An exposed stretch of β-strands, where small and hydrophobic side chains sit among a few charged ones, poses a chemical problem: a binder has to cover nonpolar surface without leaving the polar groups it buries unpaired. The target here was a carboxypeptidase regulatory-like domain-containing protein from Ornithinimicrobiaceae, and the binder was a nanobody. All structures and effects came from computation, and none was measured by experiment.

Target sequence: MTARIHGIVTDADGSPVPGARVALEAGPVPLPDIALLTGEDGTFSLDVPRAGEYAVTAHGEAGSGRCTVLVPGEGSARITLVI

Starting nanobody: QVQLQESGGGSVQAGGSLKLSCAASGRTSGIDPMGWFRQAPGQDREFVATIERNGDTYYADSVKGRFTISRDNAKNTGYLQMNSLKPEDTAVYYCAATQFDRSDGYGEKVYWGQGTQVTVSS

Backbone model:
Amino acid sequence: MTARIHGIVTDADGSPVPGARVALEAGPVPLPDIALLTGEDGTFSLDVPRAGEYAVTAHGEAGSGRCTVLVPGEGSARITLVI
Amino acid sequence: QVQLQESGGGSVQAGGSLKLSCAASGRTSGIDPMGWFRQAPGQDREFVATIERNGDTYYADSVKGRFTISRDNAKNTGYLQMNSLKPEDTAVYYCAATQFDRSDGYGEKVYWGQGTQVTVSS
């Protein structure tokens, strides 16, 4: 029923950033605050309630980044956030 | 850096068909996915369909079996074939595309067209 956003947070050199705070800032419907930390490999996975356009932010010690992503229906989307 | 232009909208009787096109121009490399959304007056924008560069497709339940999304990667153009149209399909249809964009520190960015009106009369 839900769709997913998978991704990785990297620094400007392309190195993964573990422990970055990833938050879902906006989406196609009103959402509760959703945030998590990236794993040791810099990856994260967010469940989202429906397909649509989402805004995702990441914050770490090196900086922050933001992107938007189209999430397809019954599938998932993959993104890279650079901080 | 990507401009999207929709075409093919118009008026049709219920049960009819329309085919929408979305032509991408500008910096078009790496567009993935492309999609269609729609918005009726006074409603939130609703997902319709997306297509990945590899050809995988996804549809909203309300259009599954009636609409077909496709793309021509060589022409940087997406298409939405809409069959068995219902009055409930009346909306402005927007093309959207995602592209990686590092020019201002962001990752993926969604670009939108200006929209094309589809009206289905009963």
């Amino acid at each position: 029923m839900t769709a997913r956003i998978h991704g990785i947070v990297t620094d400007a050199d392309g190195s993964p950033v573990p422990g970055a705070r990833v938050a879902l800032e906006a989406g196609p419907v009103p959402l509760p605050d959703i945030a998590l930390l990236t794993g040791e490999d810099g990856t994260f996975s967010l469940d989202v309630p429906r397909a649509g356009e989402y805004a995702v932010t990441a914050h770490g010690e090196a900086g922050s980044g933001r992107c938007t992503v189209l999430v397809p229906g019954e599938g998932s989307a993959r993104i890279t956030l650079v901080i | 850096q990507v401009q999207l232009q929709e075409s093919g909208g118009g008026s049709v009787q219920a049960g009819g068909s329309l085919k929408l096109s979305c032509a991408a121009s500008g910096r078009t490399s790496g567009i993935d996915p492309m999609g269609w959304f729609r918005q009726a007056p006074g409603q939130d924008r609703e997902f319709v369909a997306t297509i990945e560069r590899n050809g995988d497709t996804y549809y909203a339940d309300s259009v599954k079996g009636r609409f077909t999304i496709s793309r021509d990667n060589a022409k940087n153009t997406g298409y939405l074939q809409m069959n068995s149209l219902k009055p409930e399909d009346t909306a402005v249809y927007y093309c959207a595309a995602t592209q990686f964009d590092r020019s201002d520190g962001y990752g993926e960015k969604v670009y939108w067209g200006q929209g094309t009106q589809v009206t289905v009369s009963s």

Residues were numbered sequentially along each chain, not by an antibody scheme. Every mutation was made in the nanobody and compared with the incumbent, the best design up to that step. The first incumbent was the starting sequence, which could not be placed on the target with confidence.

The E108→L variant, in CDR3, showed reduced predicted binding. It traded a carboxylate for a hydrophobic side chain, but neither design docked reliably, so no contact could explain the drop. The mutation was dropped.

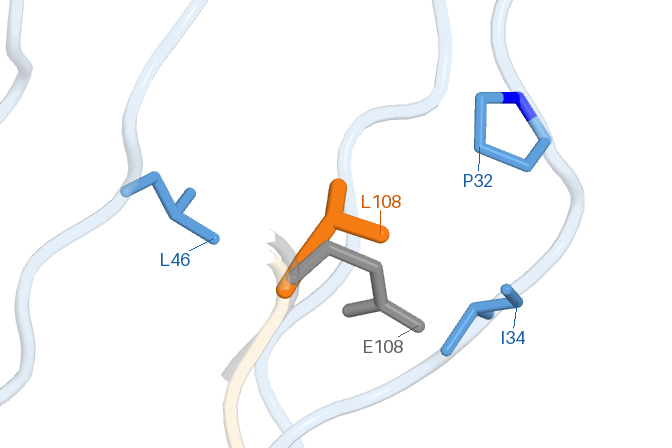
E108→L near target P32, I34 and L46, with the old binder laid onto the new pose; close-ups show the old side chain in gray, the new in orange and target residues in blue. Here and below, any dashes link polar atoms that lie close in one sampled model; some don't hold up in repeat predictions, and the text doesn't count them.

Y58→W in CDR2, with K109→T and V110→R in CDR3, was likely a setback for binding. The set enlarged an aromatic ring and moved a positive charge along by one residue. The pose stayed uncertain, no single mutation could be blamed, and none was kept.

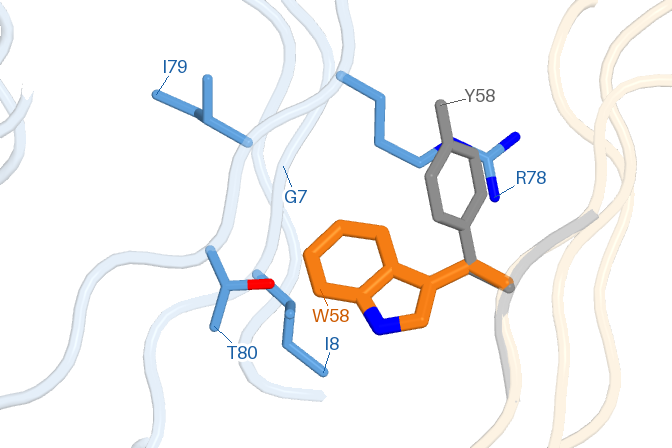
Y58→W near target G7, I8, R78, I79 and T80, with the old binder laid onto the new pose.

Checked in silico, R102→T looked like a downgrade. Replacing a long, cationic CDR3 side chain with a short, polar one did not settle the binding mode, and the incumbent stood.

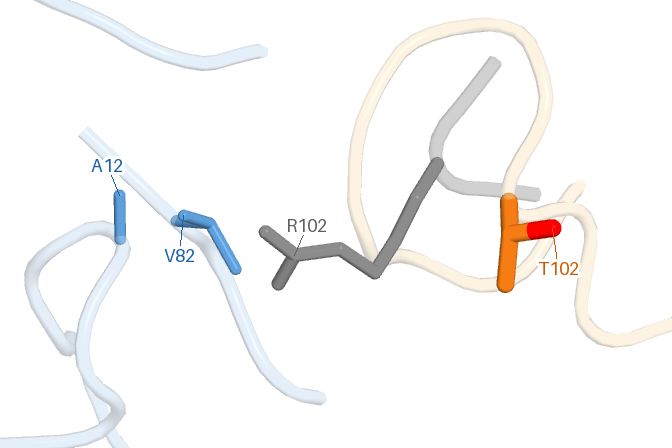
R102→T with target A12 and V82.

Carrying P33→A in CDR1, the modelled complex appeared less stable than the incumbent's. Removing proline generally loosens a backbone, but there were no dependable contacts to show whether that mattered here. Proline stayed.

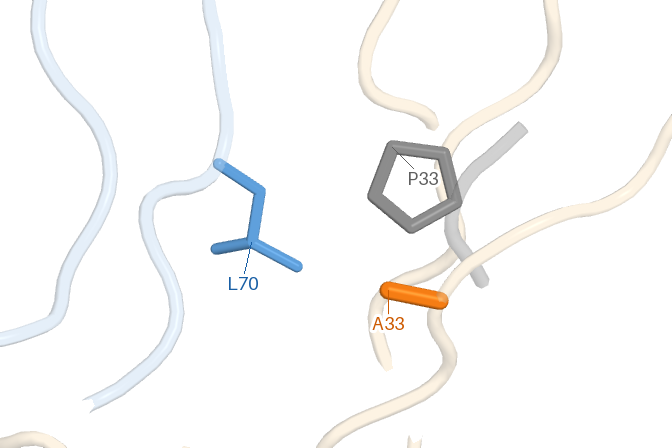
P33→A with target L70.

The V110→F variant showed weaker computed binding. A large aromatic side chain in CDR3 left the nanobody as poorly placed as before, and valine was retained.

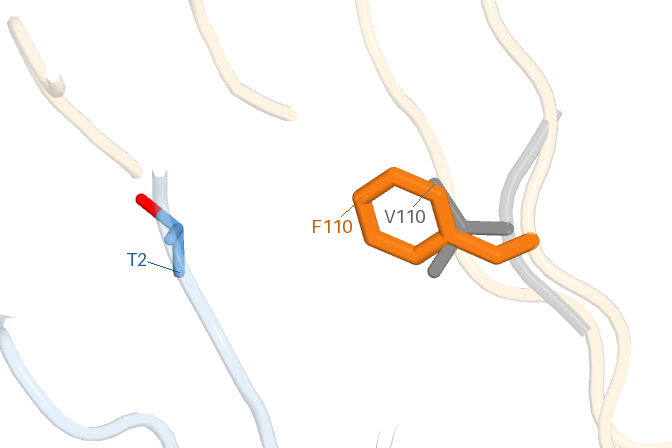
V110→F near target T2, with the old binder laid onto the new pose.

T98→V, also in CDR3, was predicted to be a setback. It kept the branched shape and swapped a hydroxyl for a methyl. With both poses in doubt, the cause remained open, and the mutation was set aside.

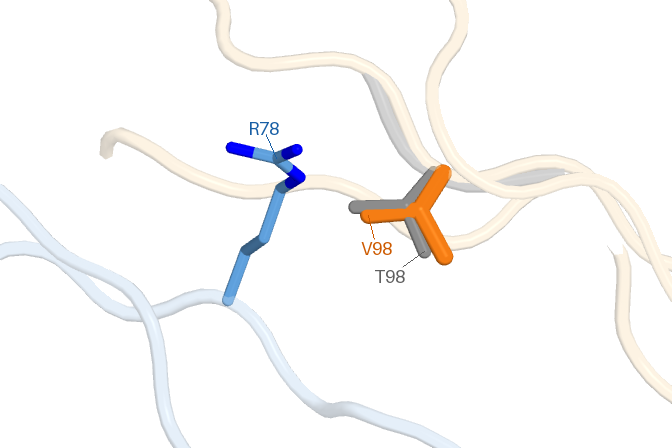
T98→V near target R78, with the old binder laid onto the new pose.

F100→I, G107→S and K109→S together looked like a downgrade in silico. CDR3 lost a ring, a flexible glycine and a positive charge at once, without gaining a credible interface. All three were discarded.

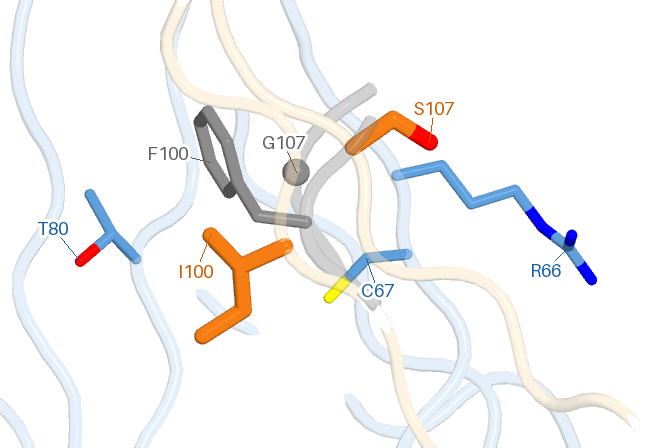
G107→S and F100→I with target R66, C67 and T80.

With Y106→F, the computed complex appeared about as stable as the incumbent's. Removing this CDR3 hydroxyl made little difference while the docking was unresolved, so the starting sequence remained in place.

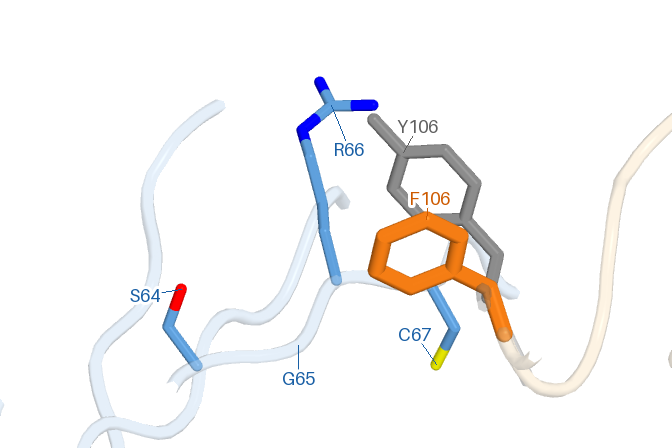
Y106→F with target S64, G65, R66 and C67.

The A96→L variant showed poorer predicted binding. Extra hydrophobic bulk at the base of CDR3 yielded no trustworthy pose from which to read a reason, and it was not carried forward.

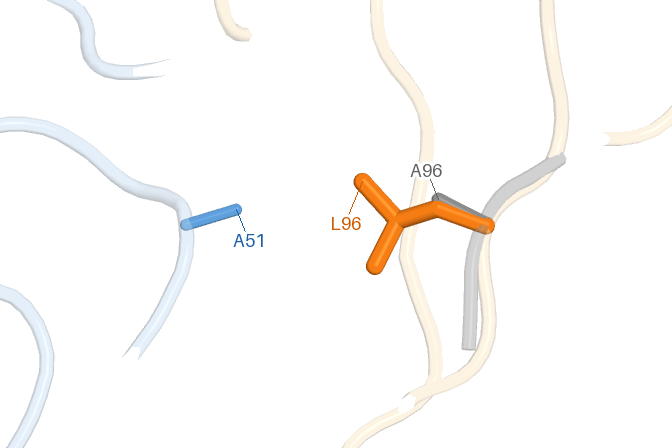
A96→L near target A51, with the old binder laid onto the new pose.

R102→T, Y106→H and E108→D together were likely an improvement, and the modelled nanobody now took up a defined position. Its H106 rested on target G65 and hydrogen-bonded, backbone to backbone, with target V82. Its D108 made backbone-to-backbone hydrogen bonds with target T68 and T80, packed against target I79, and also bonded to the T80 backbone through its side chain. Nanobody T102 had no lasting contact.

The pattern suggested that CDR3 lay along the target's strands much as another strand would, with the short aspartate able to reach a nearby backbone NH. No mutation could take sole credit, and R102→T had been unfavorable alone. All three entered the new incumbent.

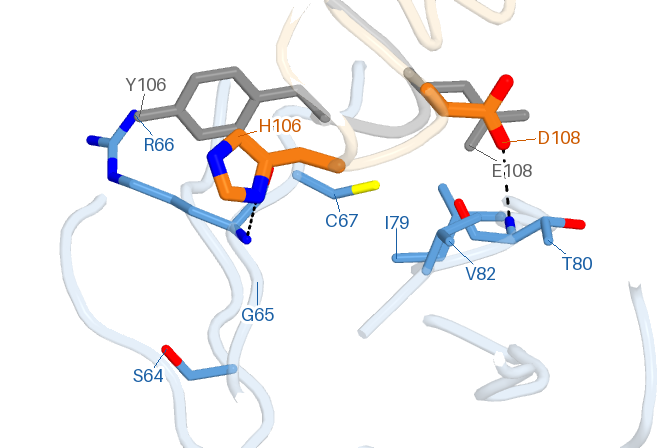
E108→D and Y106→H with target S64, G65, R66, C67, I79, T80 and V82.

Checked in silico, T98→Q looked like a large upgrade. The threonine had only grazed target L70, whereas glutamine packed against target V69 and hydrogen-bonded to the backbones of target L70 and R78. Its longer reach and an amide that can both donate and accept probably let it bridge the two strands. Elsewhere, nanobody Y58 lost its contact with target G75, and nanobody D61 no longer sat near the like charge of target E74, which may also have helped. Q98 was carried forward.

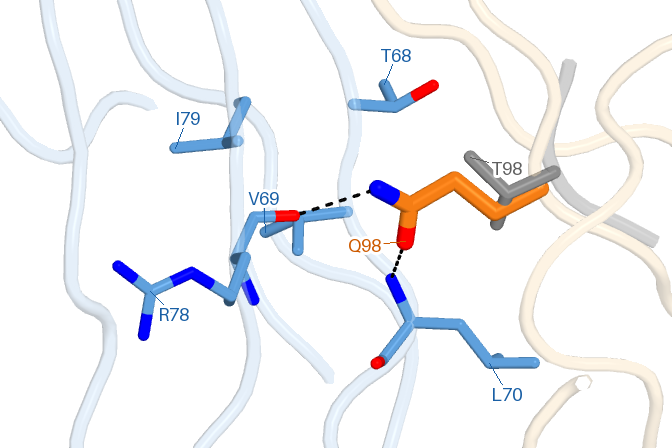
T98→Q with target T68, V69, L70, R78 and I79.

Carrying E52→M in CDR2 with F100→Y and V110→I in CDR3, the predicted complex appeared far less stable, and its pose became unreliable. Nanobody E52 had only brushed target S76. F100, however, had packed on target T80 and V82, and V110 had lain against target E53, T68, V69 and L70, bonding to T68 through its own backbone. An added hydroxyl or methylene may have crowded those sites, but the three effects could not be separated. The set was rejected.

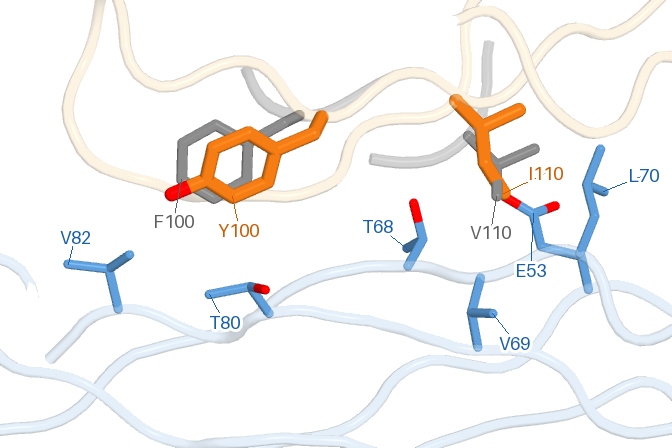
V110→I and F100→Y with target E53, T68, V69, L70, T80 and V82.

The V110→E variant showed sharply reduced predicted binding and no longer docked convincingly. A carboxylate in valine's place would have faced the hydrophobic V69 and L70 of the target and the negative charge of its E53. Burying that charge next to another was a plausible cost, and valine stayed.

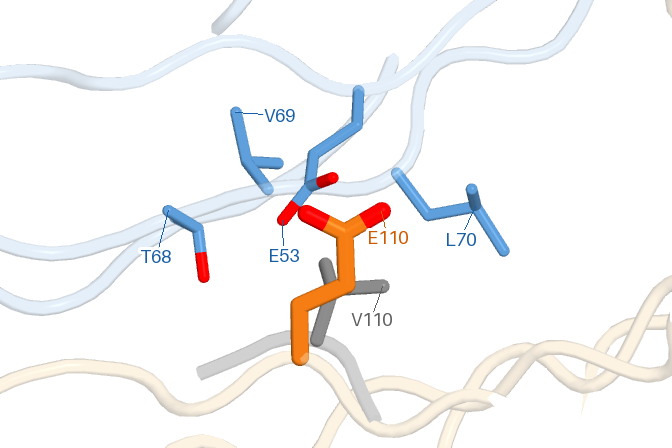
V110→E with target E53, T68, V69 and L70, the variant laid onto the earlier design's pose.

G105→P in CDR3 was likely a major setback, with the computed pose falling into doubt. Glycine had made only glancing contact with target V82, too little to explain the loss. Proline may instead have forbidden a backbone conformation needed to position the neighboring nanobody H106. Glycine was kept.

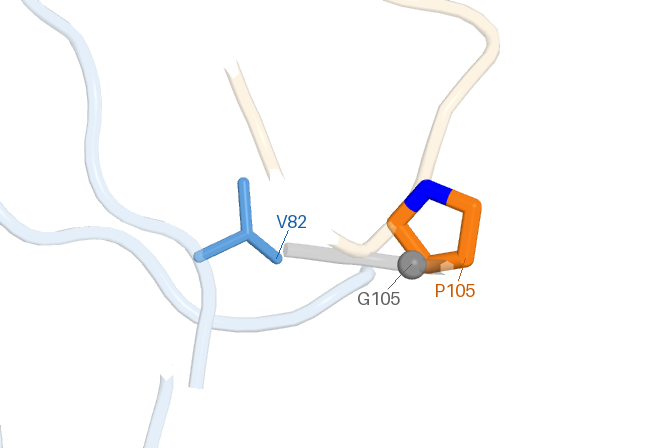
G105→P with target V82.

In silico, Q98→Y looked like a severe downgrade. Glutamine's packing on target V69 and its bonds to the target L70 and R78 backbones gave way to an uncertain placement. A rigid, bulky phenol presumably could not reproduce the amide's bridge, and the incumbent was unchanged.

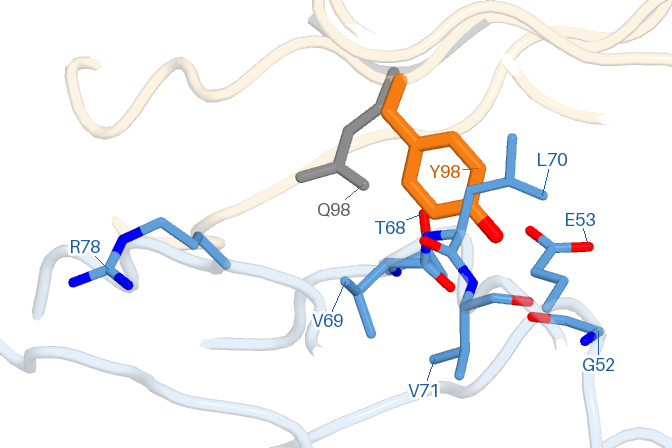
Q98→Y with target G52, E53, T68, V69, L70, V71 and R78, the variant laid onto the earlier design's pose.

With Y58→F, Q98→V and F100→I, the modelled complex appeared much less stable and lacked a dependable pose. The mutations altered the contact of nanobody Y58 with target P72 and E74, the Q98 bridge, and the F100 ring over target T80 and V82. Valine has no side-chain group for hydrogen bonding, which made position 98 a suspect, though this step did not isolate it. None was adopted.

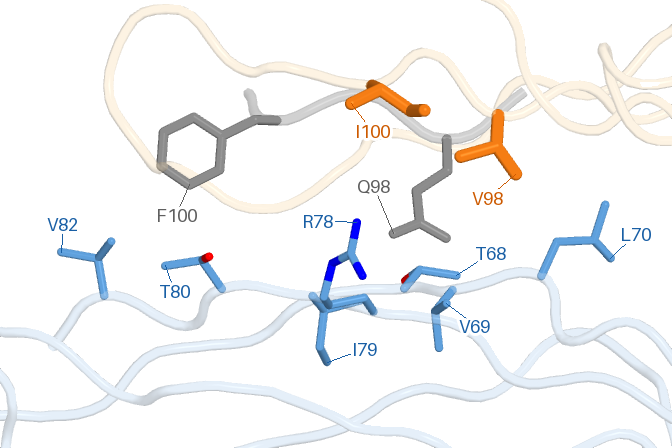
Q98→V and F100→I with target T68, V69, L70, R78, I79, T80 and V82.

The Y58→I variant showed improved predicted binding. Tyrosine had packed against both P72 and E74 in a target loop, while isoleucine touched only P72, and nanobody framework residue F37 gained a contact with target A51. The smaller aliphatic side chain may have suited the proline ring while letting the framework settle closer. This variant became the incumbent.

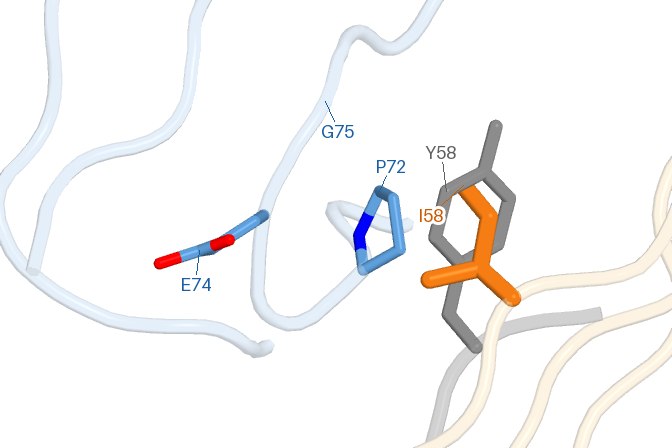
Y58→I with target P72, E74 and G75.

D108→G was predicted to be a large setback. Glycine kept the backbone bond to target T68 but lost the bonds to target T80 and the packing on target I79. Nanobody Q98 also lost its bond to target R78, nanobody F100 left target T80 and V82, and nanobody D61 again approached target E74. The aspartate therefore seemed to hold much of CDR3 against that strand, and it was retained.

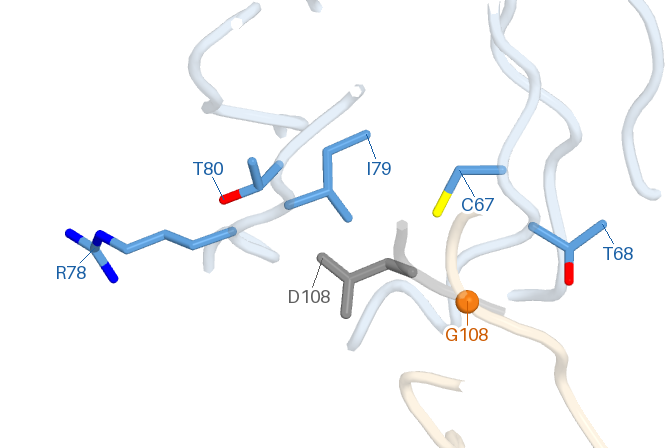
D108→G with target C67, T68, R78, I79 and T80.

The best design overall carried Y58→I, T98→Q, R102→T, Y106→H and E108→D. It was predicted to bind far better than the start, with a confidently modelled interface.

Final nanobody: QVQLQESGGGSVQAGGSLKLSCAASGRTSGIDPMGWFRQAPGQDREFVATIERNGDTIYADSVKGRFTISRDNAKNTGYLQMNSLKPEDTAVYYCAAQQFDTSDGHGDKVYWGQGTQVTVSS

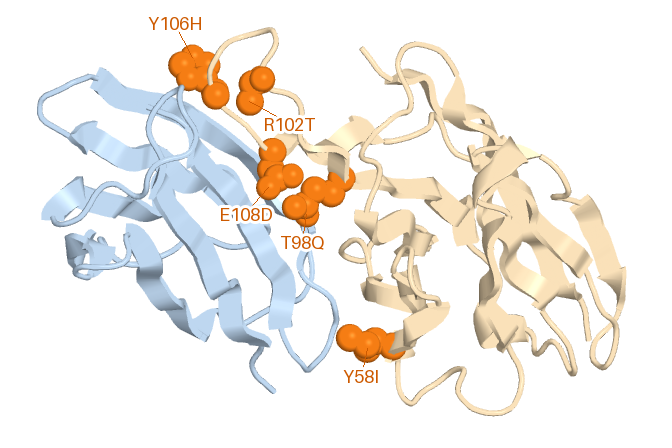
The whole final complex, with the target in pale blue, the binder in pale orange and side chains that differ from the start as orange spheres.

For this target, the predictions favored a CDR3 that satisfied exposed strand backbone. That meant glutamine at nanobody position 98 to bridge target L70 and R78, and aspartate at 108 to engage target T68 and T80. Histidine at 106 paired with target V82, although its side chain was never tested alone.

Around these bonds, the models favored nonpolar packing: a compact valine at nanobody 110 over target V69 and L70, phenylalanine at 100 over target T80 and V82, and isoleucine at 58 on target P72. Nanobody F37, F47, A96 and W112 covered the patch around target A51, L70 and P72, with W112 also hydrogen-bonding to target E53. Of those four, only A96 was varied, and only before a pose emerged.

The predictions argued against a negative charge at nanobody 110, a bulky ring at 98, proline at 105 and removal of the side chain at 108. Even conservative swaps at 100 and 110 called for caution, though they were tried only in combinations.